The target was a nucleoside deoxyribosyltransferase from a viral metagenome.

Target sequence: MLKVYVAGKISADTPAEMFANIRRGIALTVDIIRLGHAPYPTFTNFLWSLHEEIPNETFYSMDLAWLASADVMVVVPEGHDQSFGVHELEVPLCEELGIPVCMGIEDFKDWLHKYELLHEKKS

Starting nanobody, numbered sequentially rather than by an antibody scheme: QVQLQESGGGLVQAGGSLRLSCAASGTISKNYNMGWYRQAPGKERELVAGILSNGRAGYADSVKSRFTISRDNAKNTVYLQMNSLKPEDTAVYYCAAIYEYGPGGDYWGQGTQVTVSS

Predicted structure:
């Protein structure tokens, strides 16, 4: 069972767009669950913010600690290039630590198929 | 409620410099990131530079080494120093305050036009 860090854009100009970003993150997370792996979806940080306003930097530190232990990062494609967290924090850490980065569910499925072939032995 | 106002845009020749300023009308929460985005006609809005409350800055690859973001918390102002400007830098530049994970949403300025002539 792989540990899969799920990243993507959450913030948006309107509440409707923000919820659309969160729904995309939830959908990707569920797809990873159905593939039999253990997702860490940063999209749940929205839930903590409903209780109190936690600083962005605290969320980043918390998320990067989990990312450092992940086997792979999967990014929601929509809006990712507008996310400071994805491009300035998460991707650079993956490069530093040699953690693979997949863009969306199809890229993850392709990567996973290759990974499974490399780690399986013929019986 | 925070209102953001950009200034310092204009017309400049290639190789020139501009300094953009973003003044906040209220207290900018330290929980927010500040950033500069730009949008050229027919293109999507893109992140140019961002700065965290602890001073950590990040830049798009297209502007690294040429642009510098800074903040003056006493003046409630964020700056973008743009050097070695290229025609490709022509865009409307927006200041933004981003709360990444909460229902509060983002705050955006009205934008300032930067035009770089060849």

All structures and rankings here came from predictions of the interface, not from measurements.

## Design 1: N33D+S53P

The binder's Asn33, in CDR1, hydrogen-bonded to target Asn56 and Tyr60, while Ser53 in CDR2 bonded to target Glu57. The double mutant ranked higher and became the incumbent. Asp33 kept those bonds and added packing against Tyr60, whereas Pro53 only grazed Glu57. Farther off, binder Glu100 gained a salt bridge to target Lys9 and contacts with Ile10. The loops may have seated better, but neither mutation could be credited alone.

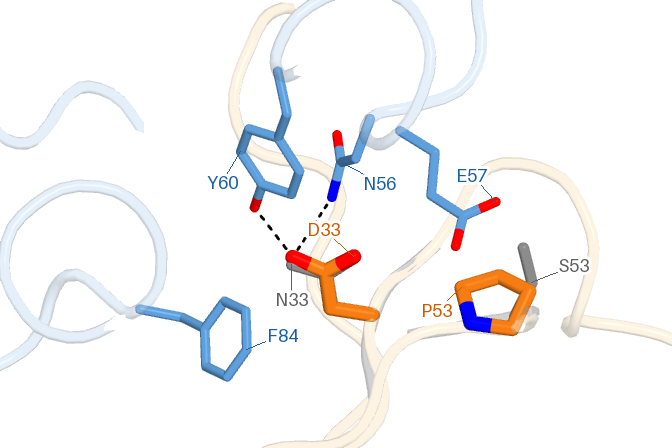
N33D+S53P near target Asn56, Glu57, Tyr60 and Phe84, with old side chains in gray, new ones in orange and target residues in blue. Only one of the repeated predictions is pictured each time, with dashes for its possible hydrogen bonds; the text goes by what most predictions agree on, which may be fewer bonds.

## Design 2: G105L

Gly105, in the binder's CDR3, had no lasting contact with the target. Leucine there was computed to be unfavorable and was dropped. It did rest against target Thr14 and Pro15, so perhaps the loop needed glycine's flexibility more than the extra packing.

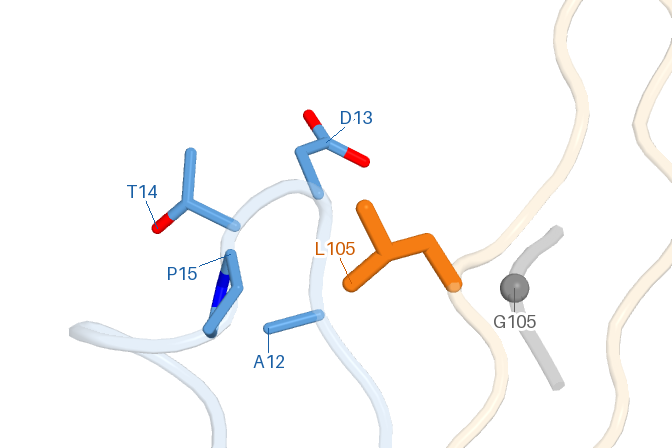
G105L beside target Ala12, Asp13, Thr14 and Pro15.

## Design 3: Y99H

Tyr99 of CDR3 lay against target Ser49, Glu53, Ile54 and Asn56, hydrogen-bonding to Ser49 and the Ile54 backbone. The mutation was predicted to diminish binding. Histidine retained only the bond to Ile54, probably because its smaller ring could neither cover the same surface nor match the reach of the tyrosine hydroxyl.

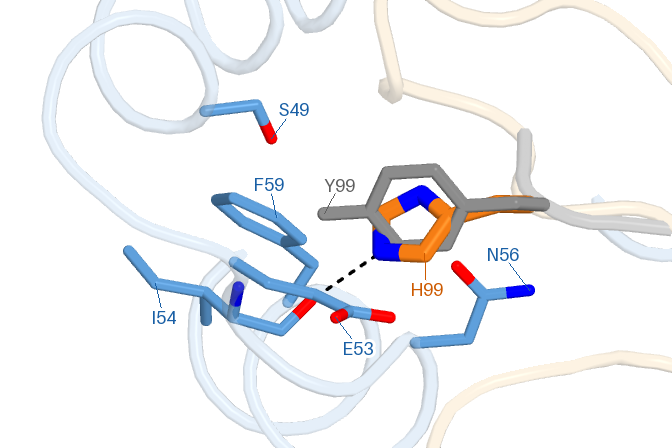
Y99H among target Ser49, Glu53, Ile54, Asn56 and Phe59.

## Design 4: I51F

The binder's Ile51, in CDR2, made only glancing contact with target Phe84. This design ranked lower than the incumbent. Phenylalanine engaged Phe84 no better, and the bond from binder Asn54 to target Glu57 disappeared, along with some CDR1 packing. The bulkier ring may have displaced its neighbors within the nanobody.

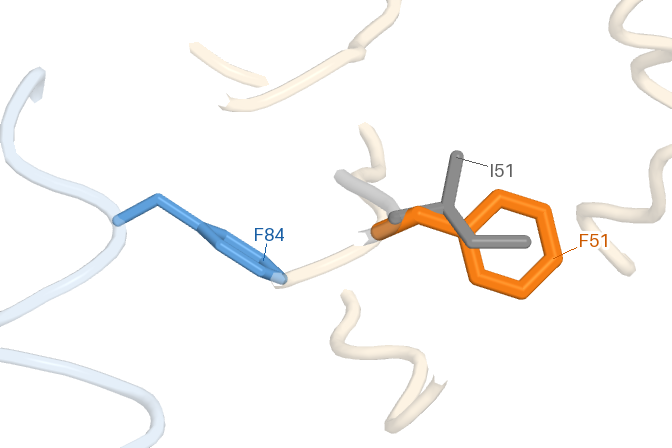
I51F and target Phe84.

## Design 5: N31F+P53G

Asn31 in CDR1 hydrogen-bonded to target Glu53, leaned on Glu53 and Pro55, and paired backbone to backbone with Asn56. Binder Pro53 sat at the edge of target Glu57. Together the mutations were computed to be unfavorable, and neither was kept. Phe31 spread over target Glu53, Ile54 and Pro55 without the hydrogen bonds, and Gly53 stayed peripheral. Lost polar contacts, a looser CDR2, or both could have been responsible.

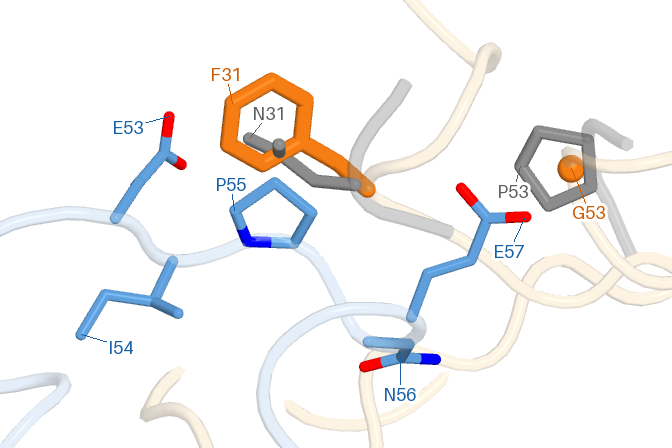
N31F+P53G along the target stretch from Glu53 to Glu57.

## Design 6: G50A+Y101V

Gly50 in CDR2 brushed target Phe84. Tyr101 in CDR3 nestled among target Ile10, Asn45, Phe59 and Tyr60, with its backbone bonded to Ser49. The pair ranked lower. Ala50 now pressed on Phe84, while Val101 picked up target Phe46 but lost Tyr60 and Ser49. Binder Glu100 also lost its salt bridge. Valine may have underfilled the tyrosine's site, although alanine could have contributed too.

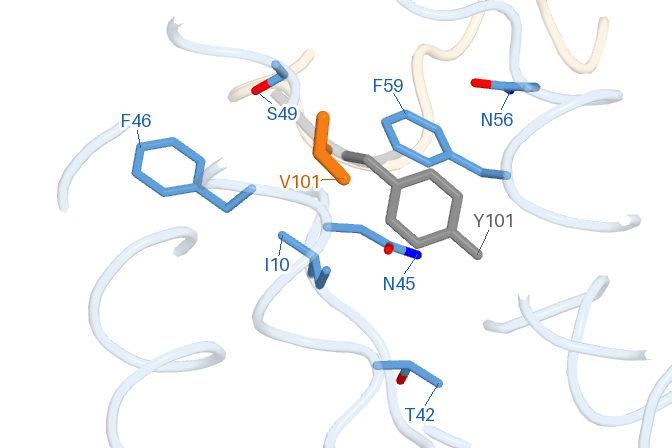
Y101V with target residues including Ile10, Asn45, Phe46, Ser49 and Phe59.

## Design 7: N54S

Asn54 of CDR2 rested against target Glu57 and hydrogen-bonded to it. Serine was predicted to boost binding, and it joined N33D+S53P in the incumbent. Ser54 gave up the packing but bonded to Glu57 through both side chain and backbone. The shorter residue probably let the carboxylate approach the main chain of the loop.

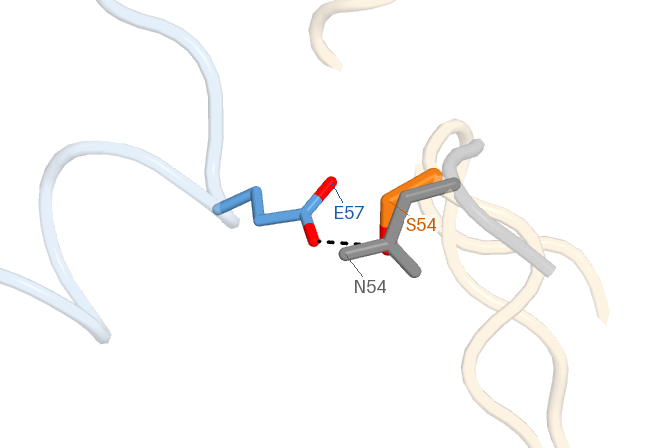
N54S next to target Glu57.

## Design 8: A57T

Farther along CDR2, binder Ala57 scarcely reached target Phe84. With threonine the design ranked higher, so this mutation was carried forward as well. Thr57 was just as marginal to the interface, and the contacts did not explain the gain.

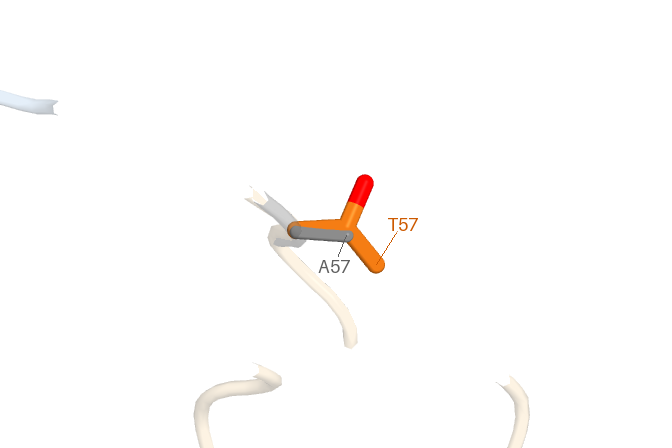
A57T, with no target residue near enough to draw.

## Design 9: K30S

Lys30 in CDR1 only skimmed target Pro55. The ranking was essentially unchanged by serine, and the incumbent kept its lysine. Ser30 skimmed Pro55 in the same way, suggesting that neither length nor positive charge mattered much here.

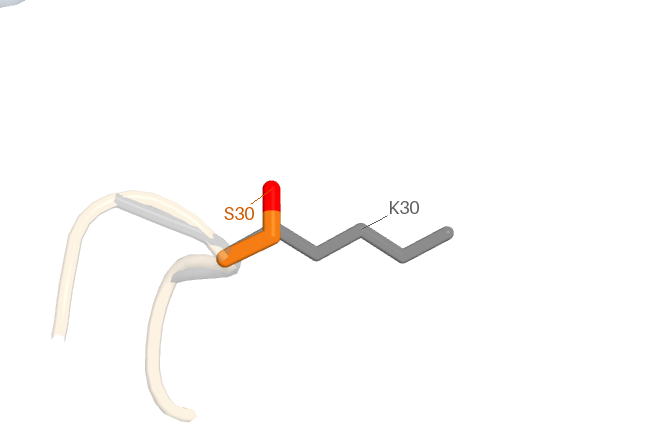
K30S, with no target residue within drawing distance.

## Design 10: N31I+G105L

Binder Asn31 still engaged target Glu53, Pro55 and Asn56, and Gly105 in CDR3 still had no steady partner. This combination was predicted to diminish binding. Ile31 preserved the packing and the backbone pairing but lost the hydrogen bond to Glu53, while Leu105 this time found no stable contact. Both hydrophobic replacements of Asn31 thus sacrificed the Glu53 bond. Its worth remained uncertain, however, since G105L had already ranked lower alone.

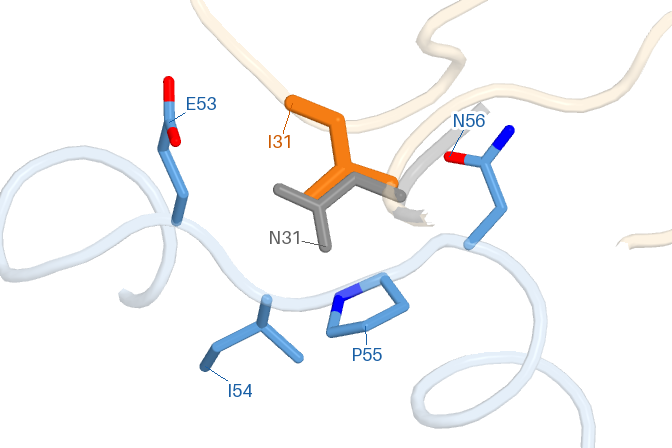
N31I beside target Glu53, Ile54, Pro55 and Asn56.

## Design 11: G102T

Gly102 of CDR3 passed lightly over target Met18, Phe46 and Ser49. The threonine design ranked far lower. Thr102 made no substantial contact, and its neighbors rearranged: binder Tyr101 lost its packing against target Tyr60, Glu100 lost its packing against target Lys9, and Pro103 met target Pro15 and Met18. A branched residue probably did not fit the turn that glycine allowed.

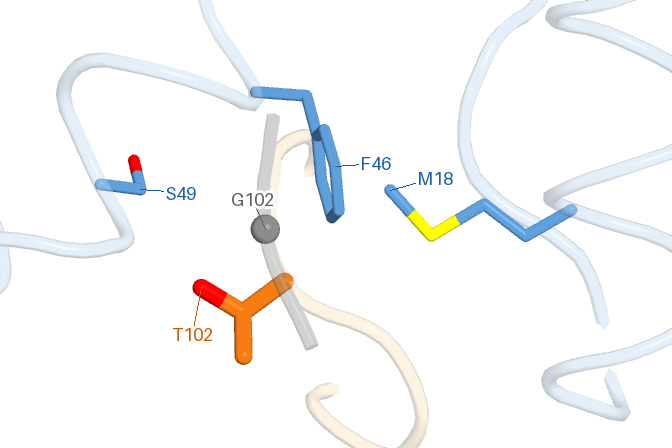
G102T near target Met18, Phe46 and Ser49.

## Design 12: G50I

In the incumbent, Gly50 of CDR2 lay just within reach of target Phe84. Isoleucine was computed to be strongly unfavorable. It packed against the ring, but the backbone bonds from binder Ser54 to target Glu57 and from binder Tyr59 to target Glu88 were lost. A side chain here may have propped CDR2 away from the target, which would also fit the milder setback of the design containing Ala50.

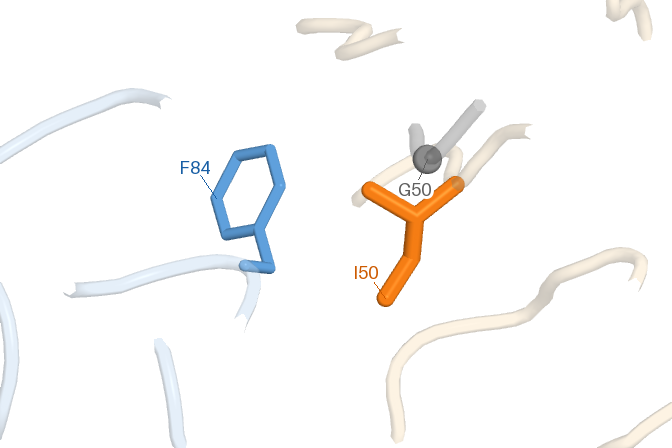
G50I beside target Phe84.

## Design 13: D33E+G102Q

Asp33 in CDR1 bonded to and packed against target Asn56 and Tyr60, while Gly102 in CDR3 grazed target Met18, Phe46 and Ser49. The design ranked lower and was set aside. Glu33 kept the hydrogen bonds but traded packing with Asn56 for target Phe84. Gln102 touched little, and binder Tyr99 and Glu100 each lost some contact. Disturbing the glycine turn again seemed a plausible cause, though the longer acid's effect could not be separated from it.

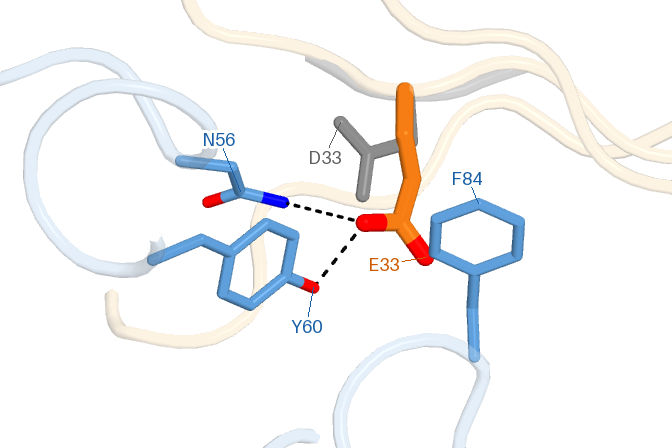
D33E with target Asn56, Tyr60 and Phe84.

## Design 14: Y59F

Tyr59, at the end of CDR2, hydrogen-bonded through its backbone to target Glu88. Phenylalanine ranked about level with the incumbent, so tyrosine stayed. The backbone bond persisted, which likely explained why the ring hydroxyl was dispensable.

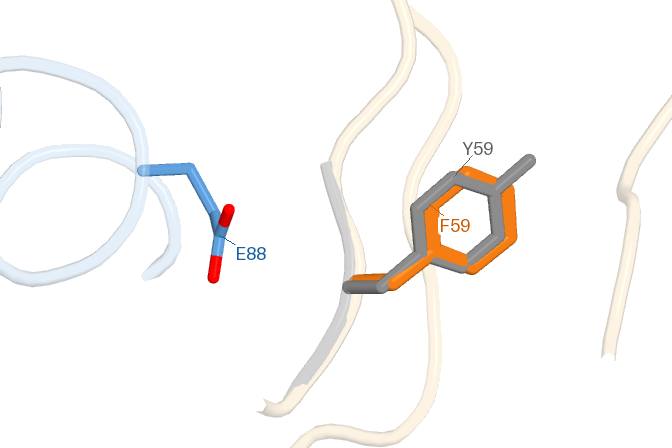
Y59F near target Glu88.

## Design 15: E100Q

Glu100 in CDR3 formed a salt bridge with target Lys9, lay against Lys9 and Ile10, and hydrogen-bonded to Ile10, Ser11 and Asn56. The neutral amide was predicted to diminish binding and was not retained. Gln100 still bonded to Ser11 and Asn56, and now packed against the latter, but it let go of Lys9 and Ile10. Since the side chains are nearly equal in size, the charged carboxylate was probably what suited this loop.

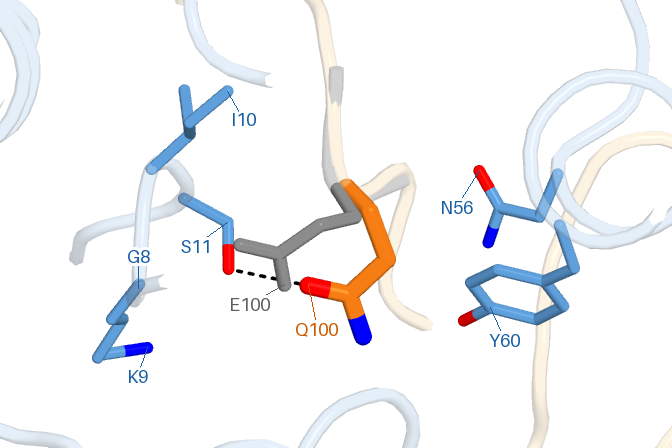
E100Q with target Gly8, Lys9, Ile10, Ser11, Asn56 and Tyr60.

## What the predictions favored

The best overall was design 8, carrying N33D+S53P+N54S+A57T. It ranked far higher than the starting nanobody, and its interface was predicted with moderate confidence.

Final sequence: QVQLQESGGGLVQAGGSLRLSCAASGTISKNYDMGWYRQAPGKERELVAGILPSGRTGYADSVKSRFTISRDNAKNTVYLQMNSLKPEDTAVYYCAAIYEYGPGGDYWGQGTQVTVSS

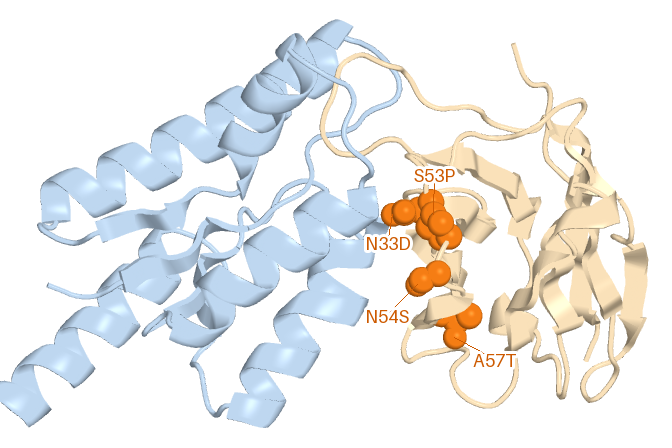
The whole final complex, with the target in pale blue, the binder in pale orange and side chains that differ from the start as orange spheres.

In CDR3, the predictions favored an acid at position 100, facing target Lys9 and the adjoining backbone. They favored tyrosine at 99, against target Ser49, Glu53 and Ile54, and less certainly at 101, among target Ile10, Phe59 and Tyr60. Binder Pro103 covered target Phe46 and Leu50, and framework Arg45 and Leu47 met target Asp13 and Phe84 respectively, though none of these was varied.

In the other loops, the preferred design offered short polar side chains: Ser54 toward target Glu57 and, on evidence from paired mutations only, Asn31 toward target Glu53 and Asp33 toward target Asn56 and Tyr60. Binder Pro53 came along with Asp33, Thr57 helped for no visible reason, and positions 30 and 59 tolerated the substitutions tried.

The predictions disfavored replacing the binder's glycines at 50, 102 and 105, enlarging Ile51, shrinking Tyr99 and neutralizing Glu100. Added hydrophobic contact repeatedly failed to pay when existing hydrogen bonds were lost along with it.